Rebuilding a minibinder for a bacterial phosphoglycerate mutase, one step at a time

The target is a phosphoglycerate mutase from Companilactobacillus, in a sequence that may be just one domain of the protein. The binder is a 93-residue minibinder.

Target sequence: MKVRSMDDPTKIYFIRHGQTYFNYLQVMQGWSDTPLTESGHEQAFALGKKISQLGEFSNTIYCSDMNRSIQTCSEINQGLTEVGQKTLTIKPMPELREQFYGSFEGQPKKKIFKLVEDAMDEPEKMTPNDFQDNLASLDKSKLAETSAKFWERFSDVIKEIIISKESHKPILVVTHSAILTALVGTYAPELLDPIQPDNLSITTVEFAKFGFNPRVIEYNRIL

Starting binder sequence: MLSEEEARKIARKMLKELGLEEFIKEEEAFGFLSLSDNEVVVIVYINKEDPKILDGAHLVIDRGSKEVKSLWVFKMKSEEEVNEFFDFFNLKR

Modelled complex:
């Protein structure tokens, strides 16, 4: 057993999953789940062939339990195999899911964004958390997640990942667009451009010891 | 299954084997939590004379195999870090 010091920050590479059919059709996709497109599969595989350019990383790749996330991890592993690299243990976690849009799931993004903007006095000042909270207030089903409920589950799952680490190596997490927009928009808003990260982009974040105190190092890098 | 008492015994044995006896000399500064269906965490810590300083370790233990999967040592050097430690592990001072 190797004794390690937790005094160094934990580095996480957040990867946005590959393109899905709802991404292509520009439809709200939180807990609804469509397959990766053919291009989404190809780009995730290509990322897997290049991901060792980041250096060494942990043997476990975390993702949500959404099929689009698991498929992305599977394609990354196939890309690693293609270039003779060791594959990763895929660990799905429900708490890593995208934010939930309730009755707005499956509706056109333009329509819903306009609906939320029209309900605000100063839409130009809207943060990602404001967007989610206003969307939740407009959702007649009352199923949509508030930003507070999202941050509770997301901070908890990140803490669990940090506790579970077995080395100082950076950790890979396959995640979702609105999670990254909320994370970067809250902790490093000056870096949030574009507002939505590209599919298969990499956002690098460091976490000090045991606090949920993200420090965003880089946003939306394409390998 | 793995009880809190069993997990504490496993942790103390590992700390002894690694020469980290400072974490097992006093009985009181101990925490335990379920991390998942398959893993538990044992936390041990030492309060220093300065209350803004805390030395600790945490061990992740597999419930089934009873193996220690990881052991991390750490030092908190400010009131903020000490508070974050207690909050993170859901411990009370």
């Amino acid at each position: 057993m190797k004794v390690r010091s937790m005094d160094d920050p934990t580095k996480i590479y957040f990867i946005r999953h590959g393109q899905t059919y709802f991404n292509y059709l520009q439809v709200m996709q939180g807990w609804s789940d469509t397959p990766l497109t053919e291009s989404g599969h190809e780009q995730a595989f290509a990322l897997g062939k290049k991901i060792s350019q980041l250096g060494e990383f942990s043997n476990t790749i975390y993702c949500s339990d959404m099929n689009r996330s698991i498929q992305t991890c599977s394609e990354i592993n196939q890309g690693l195999t293609e270039v003779g690299q060791k594959t990763l243990t895929i660990k799905p976690m429900p708490e890593l899911r995208e934010q939930f849009y309730g009755s707005f799931e499956g509706q056109p993004k333009k329509k819903i964004f306009k609906l939320v903007e029209d309900a605000m006095d100063e839409p130009e000042k809207m943060t990602p958390n404001d967007f989610q909270d206003n969307l939740a207030s407009l959702d007649k089903s009352k199923l949509a997640e508030t930003s507070a409920k999202f941050w509770e589950r997301f901070s908890d799952v990140i803490k669990e990942i940090i506790i579970s680490k077995e080395s100082h190596k950076p950790i890979l997490v396959v995640t979702h667009s609105a999670i990254l927009t909320a994370l970067v928009g809250t902790y490093a808003p000056e870096l949030l451009d574009p507002i939505q990260p590209d599919n298969l982009s990499i956002t690098t974040v460091e976490f000090a010891k045991f606090g949920f105190n993200p420090r965003v190092i880089e946003y939306n890098r394409i390998l | 299954m793995l009880s809190e008492e069993e997990a504490r015994k496993i942790a103390r044995k590992m700390l002894k084997e690694l020469g980290l006896e400072e974490f097992i000399k006093e009985e009181e500064a101990f925490g335990f939590l379920s991390l998942s269906d398959n893993e538990v965490v044992v936390i041990v810590y030492i309060n220093k004379e300065d209350p803004k300083i805390l030395d600790g370790a945490h061990l992740v233990i597999d419930r089934g195999s009873k193996e220690v999967k990881s052991l991390w040592v750490f030092k908190m050097k400010s009131e903020e870090e000490v508070n974050e430690f207690f909050d993170f592990f859901n411990l009370k001072r």

Every structure and effect described here was computed by a structural model, not measured, so read each one as likely but unverified.

The first step made two replacements in the binder's fourth strand, W72Y and K75T. W72 lay across a broad patch of the target, touching R4, S5, M6, K165, E166, S167 and H168, and its side chain hydrogen-bonded to the backbone of K165. K75 used its own backbone to hydrogen-bond with the target's K209. On this binder, the pair was predicted to bind the target far more loosely, so the starting design was kept. The model gave no trustworthy placement for the variant, which leaves no new contacts to read. Tyrosine is smaller than tryptophan and may not cover the same patch, but K75T could also have contributed.

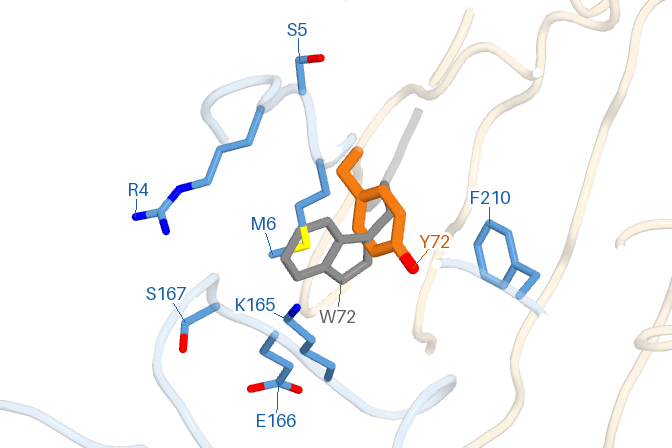
W72Y on the binder, old side chain gray and new one orange, with the target's R4, S5, M6, K165, E166, S167 and F210 in blue. Each close-up shows one of several predicted models, with close polar atoms joined by dashes; the text counts only contacts that most of the models share.

The next step, again from the starting design, combined V73T and M76L, also in strand four. V73 touched the target's V3 and S5, and its backbone hydrogen-bonded with R4 and M6. M76 rested against F210. The note on this pair: predicted to improve affinity for the target, so it became the best design so far. T73 kept both backbone hydrogen bonds but lost the side-chain contacts, while L76 stayed against F210. Elsewhere, L18 and L71 lost touch with M1, and K75 lost its hydrogen bond to K209. The contact list shrank, so it does not explain the gain.

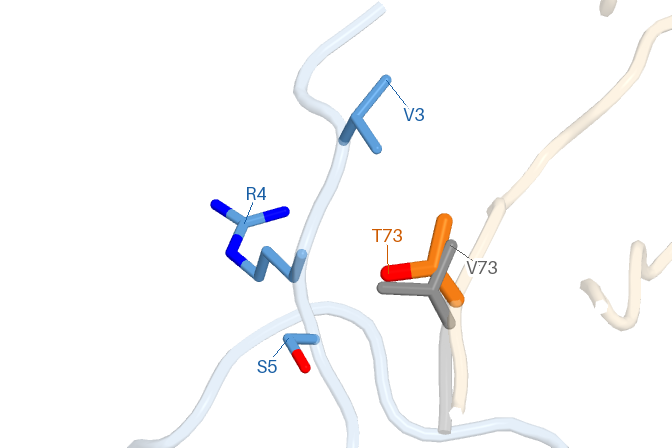
V73T on the binder, with the target's V3, R4 and S5.

V68A came next, in a binder loop where V68 sat against the target's M1. With this replacement, the complex was predicted to form less readily than with the best design so far, and V68 was retained. A68 still met M1, and L71 regained contact with it. Alanine is smaller, so the likely cost was some greasy surface against the methionine.

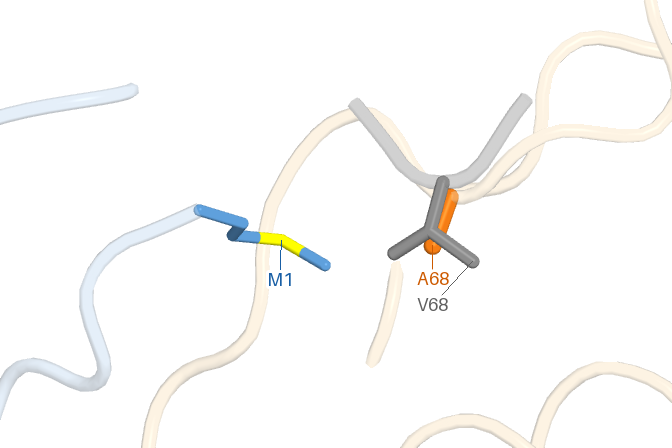
V68A on the binder, beside the target's M1.

Then came H58Y, in the third strand. In the best design so far, H58 touched only the target's F210. Checked in silico, this replacement looked like a large upgrade, and it was carried forward. Y58 reached M6 and I163 as well as F210, and its side chain hydrogen-bonded to the backbone of I163. V41 lost its contact with I163 along the way. Tyrosine probably suits this spot because it offers a large aromatic face to hydrophobic neighbors and a hydroxyl that can hydrogen-bond.

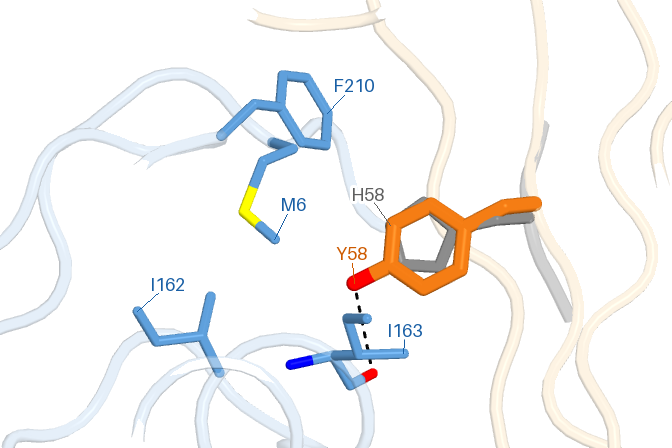
H58Y on the binder, with the target's M6, I162, I163 and F210.

The following step paired L71E, in strand four, with E81K, in the second helix. L71 lay against the target's V3, and E81 formed a salt bridge with K209. On this binder, the two together were predicted to bind the target much more loosely, and neither was kept. E71 still met V3, but K81 had no lasting contact with the target, and M14 and V68 both lost M1. A charged side chain against a valine and a lysine facing another lysine are both plausible faults; the step cannot say which mattered more.

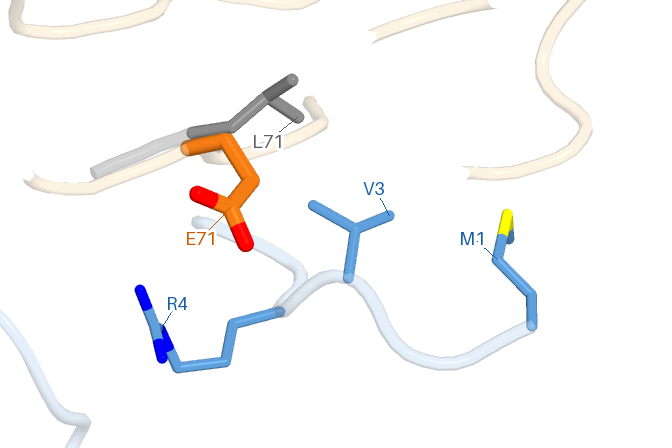
L71E on the binder, with the target's M1, V3 and R4.

W72E and T73V were tried together next. W72 still covered its wide patch from R4 to M6 and K165 to H168, with the side-chain hydrogen bond to K165's backbone. T73 held R4 and M6 through backbone hydrogen bonds. The note on this pair: predicted to weaken affinity for the target severely, so W72 and T73 stayed. E72 made a salt bridge with R4 and a hydrogen bond to H168, but touched nothing else. V73 kept the backbone bonds and added contacts with V3 and S5. The likeliest reason is that glutamate's new polar contacts could not replace tryptophan's broad aromatic surface, though T73V was not tested alone.

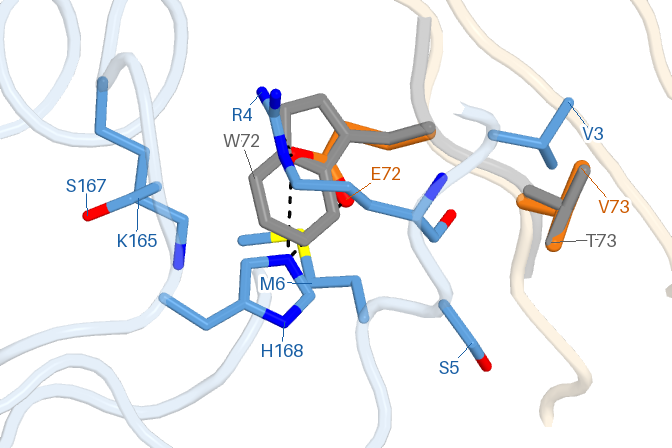
W72E and T73V on the binder, with the target's V3, R4, S5, M6, K165, S167 and H168.

Another strand-four pair followed, S70K and L76Y. S70 made only light contact with the target's M1, K165 and E166, while L76 lay against F210. With both replacements in place, the complex was predicted to form far less readily, and the best design so far was unchanged. The model could not place this variant reliably, so its contacts offer no explanation, and the pair alone does not show which replacement did the harm.

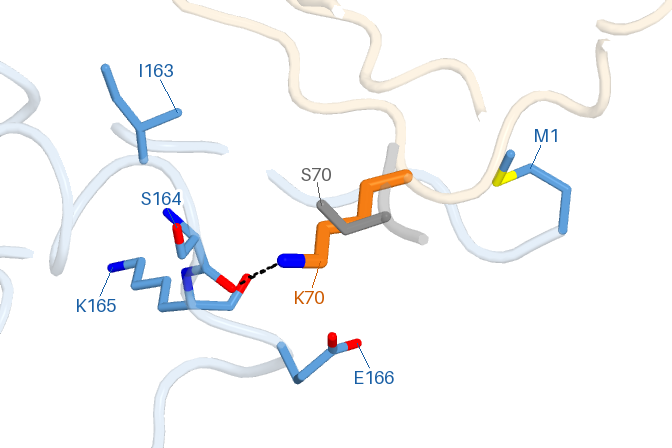
S70K on the binder, with the target's M1, I163, S164, K165 and E166.

L76Y was then tried on its own, again in place of the leucine against F210. Checked in silico, it looked like a large downgrade for the binder, and L76 stayed. Y76 still touched F210 and added K209, so contact was not missing. Tyrosine is bulkier and more polar than leucine, and may fit poorly here. This result also shows that L76Y alone is enough for a large predicted loss, without S70K.

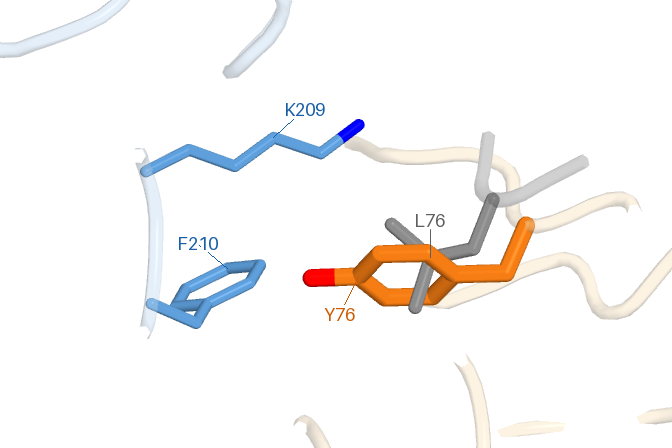
L76Y on the binder, with the target's K209 and F210.

Next came E39R, in the second strand, with F89I, in the second helix. E39 only grazed the target's S164, but F89 sat against both I163 and F210. On this binder, the pair was predicted to bind the target more loosely than the best design so far, and it was dropped. Neither new residue held a steady contact with the target. S36 gained hydrogen bonds to E160, but V60 lost I163 and F88 lost G211. Losing the aromatic ring of F89 is a plausible cause, although E39R came with it.

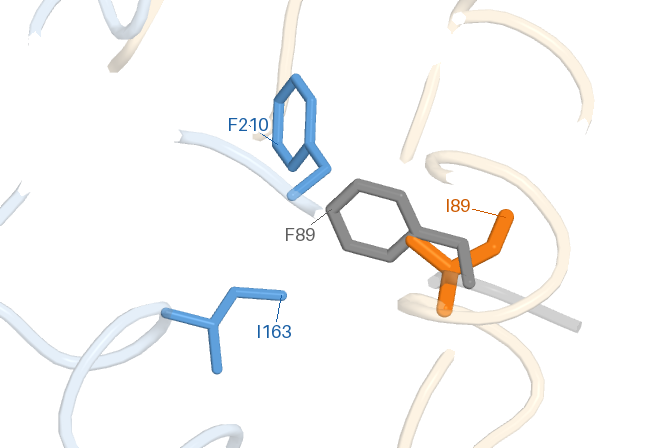
F89I on the binder, with the target's I163 and F210.

K69V replaced a strand-four lysine that made light contact with the target's M1 and E166. The note on this one: predicted to leave affinity for the target about as it was, so K69 was kept. V69 still brushed M1 but no longer reached E166. S36 gained hydrogen bonds to E160, while V60 lost I163. With so little contact at position 69 to begin with, there was probably little to lose.

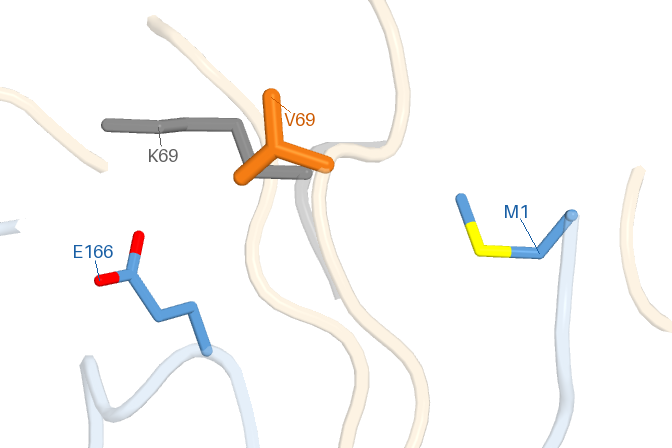
K69V on the binder, with the target's M1 and E166.

L35F, in the first strand, was joined by F89S, in the second helix. L35 touched the target's E160 and I163, and F89 touched I163 and F210. With this pair, the complex was predicted to form far less readily, and the best design so far remained in place. The model found no dependable placement for the variant. F89S swaps a large aromatic side chain for a small polar one at a hydrophobic contact, which may be part of the problem, but L35F cannot be cleared.

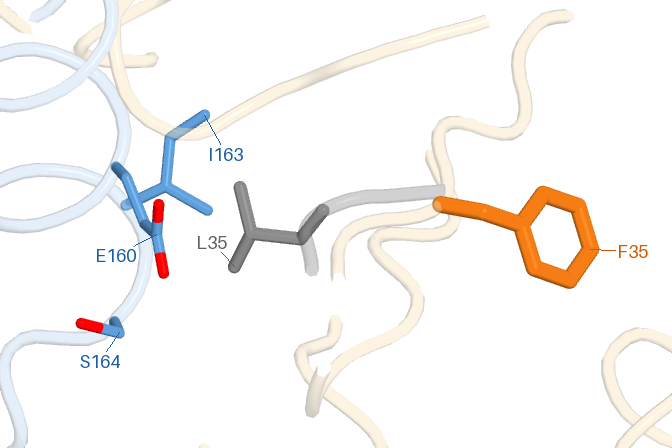
L35F, with the variant laid onto the earlier design's pose, beside the target's E160, I163 and S164.

In L20H, the replaced leucine sat in a binder loop and rested against the target's V3. Checked in silico, the change looked close to a wash, and L20 was retained. H20 made only faint contact with V3, while V41 regained I163. Histidine is more polar than leucine and seems a weaker partner for valine, yet the prediction hardly moved, which suggests that this contact carries little weight.

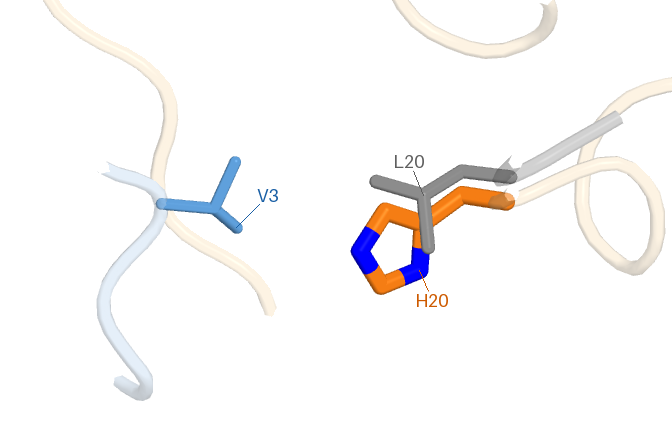
L20H on the binder, beside the target's V3.

S70I and F85L were introduced together. S70, in strand four, lightly met the target's M1, K165 and E166; F85, in the second helix, lay against F210. On this binder, the pair was predicted to bind the target about as tightly as the best design so far, so it was not carried forward. I70 settled against S164 and E166, and L85 stayed on F210. L71 gained M1, but V60 lost I163 and W72 lost E166. These gains and losses may have balanced out, and one replacement could be hiding the effect of the other.

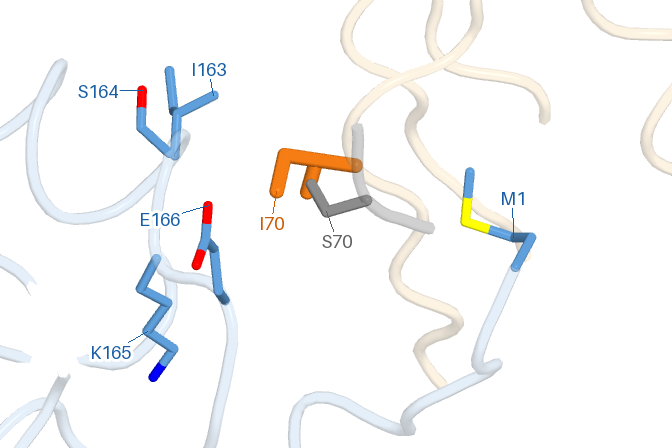
S70I on the binder, with the target's M1, I163, S164, K165 and E166.

L76F returned to the leucine against F210. The note on this replacement: predicted to weaken affinity for the target, so L76 stayed again. F76 kept the F210 contact, and S36 gained hydrogen bonds to E160, so the contacts do not account for the loss. Phenylalanine is bulkier than leucine, and size may be the difficulty, as it may have been with tyrosine.

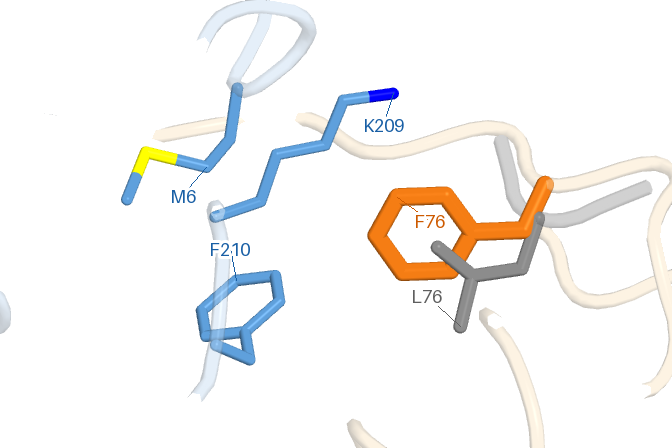
L76F on the binder, with the target's M6, K209 and F210.

L18K, in the first helix, was combined with L71I, in strand four. Both leucines lay against the target's V3. With the two replacements in place, the complex was predicted to form more readily, and the pair became part of the best design so far. K18 kept V3 and hydrogen-bonded through its side chain to the backbone of M1. I71 touched M1 and V3, and its backbone hydrogen-bonded with R4. Elsewhere, E39 hydrogen-bonded to S164, V41 met I163, and K69 formed a salt bridge with E166. The added polar contacts around a retained hydrophobic one probably helped, but the credit cannot be divided.

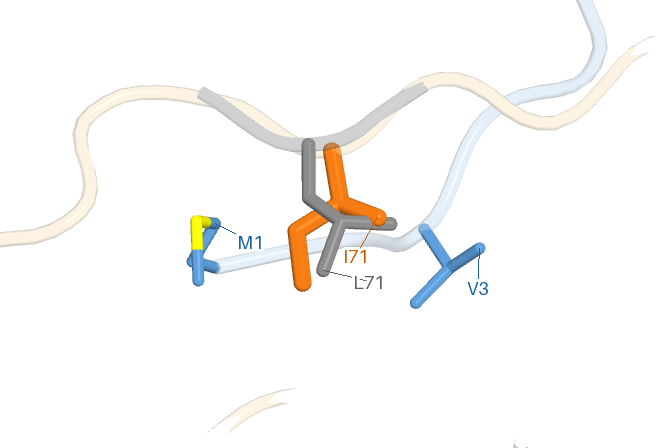
L71I on the binder, with the target's M1 and V3.

I71V was then paired with F88Q, in the second helix. I71 had the contacts just described. F88 touched the target's K159, I162, I163, F210 and G211, and its backbone hydrogen-bonded to K159. Checked in silico, the pair looked like a large downgrade, and both original residues stayed. V71 kept all of I71's contacts. Q88 lost I162 and the backbone bond to K159, though its side chain hydrogen-bonded to G211's backbone. Putting a polar side chain where an aromatic one met hydrophobic residues is the likelier fault, but I71V was not tested alone.

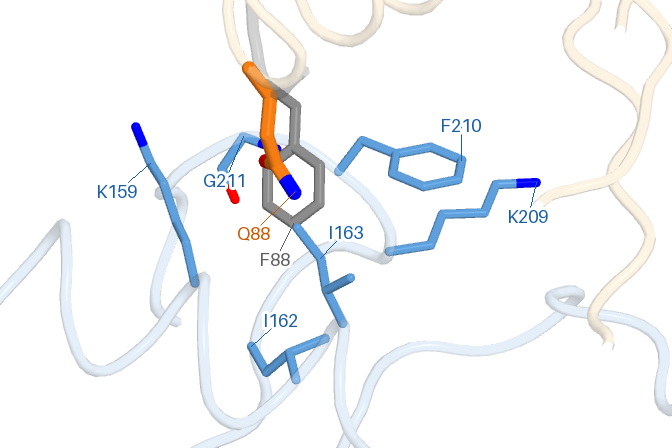
F88Q on the binder, with the target's K159, I162, I163, K209, F210 and G211.

K18E, in the first helix, came with F85Y, in the second. K18 held M1's backbone with its side chain and touched V3, while F85 lay against F210. On this binder, the pair was predicted to bind the target far more loosely, and it was rejected. E18 touched M1 and V3 but lost the hydrogen bond; Y85 stayed on F210. E39 also lost S164, and V41 lost I163. Reversing the charge at position 18 may have cost that polar contact, but F85Y could share the blame.

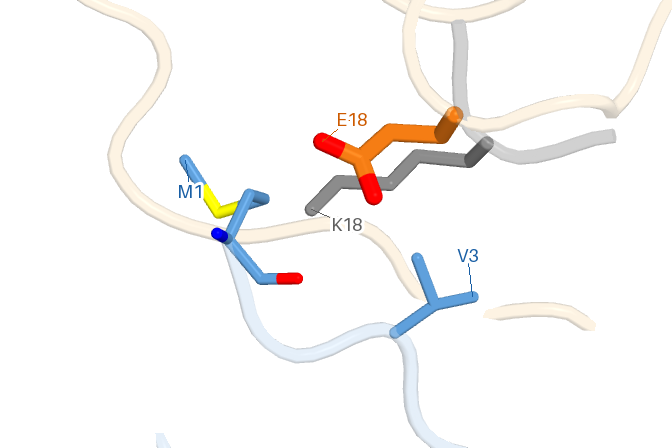
K18E on the binder, with the target's M1 and V3.

That leaves the design carrying L18K, H58Y, L71I, V73T and M76L as the best overall, predicted to bind far better than the starting binder.

Final binder sequence: MLSEEEARKIARKMLKEKGLEEFIKEEEAFGFLSLSDNEVVVIVYINKEDPKILDGAYLVIDRGSKEVKSIWTFKLKSEEEVNEFFDFFNLKR

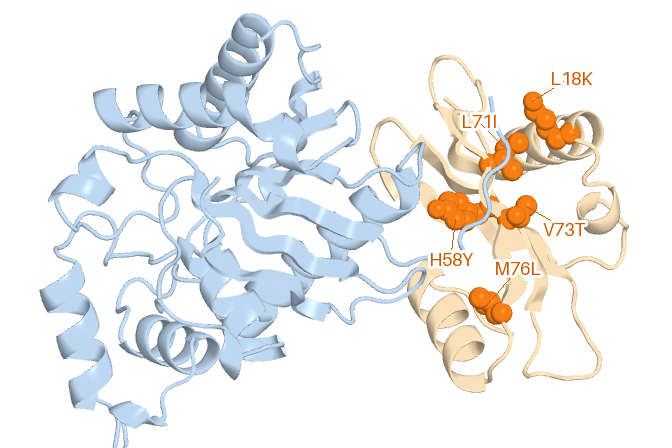
The whole final complex, target pale blue and binder pale orange, with the side chains that differ from the starting design shown as orange spheres.

What does this target want from a binder? Around I163 and F210, the predictions favor hydrophobic and aromatic side chains. Y58 has the clearest support, because H58Y was tested alone: it joins a broad aromatic contact to a hydrogen bond with I163's backbone. Position 76 favors leucine, since phenylalanine and tyrosine each lowered the prediction on their own. Keeping F88 and F89 also looks wise, though their replacements were only tested in pairs. F85 is less certain: leucine was tolerated alongside S70I, while tyrosine appeared in a pair that did badly.

Along M1 to M6, the predictions favor W72 for its wide reach, with tyrosine and glutamate both faring badly there, each in company. Position 71 seems to want an aliphatic residue: isoleucine came with a gain, glutamate with a large loss, and valine remains unresolved. V68 is better left at full size. Lysine at 18 came with a gain and glutamate with a large loss, so a lysine near M1's backbone is a reasonable choice. Threonine is a sensible choice at 73, where the backbone does the steady bonding.

Positions 20 and 69 looked forgiving when tested, although K69 later gained a salt bridge with E166. At the edge, E81 pairs with the target's K209, and a lysine there is best avoided, with the caution that it was tested only beside L71E. Overall, the predictions favor keeping the greasy center well filled, avoiding extra bulk at 76, and not counting on new polar contacts to make up for a lost aromatic one.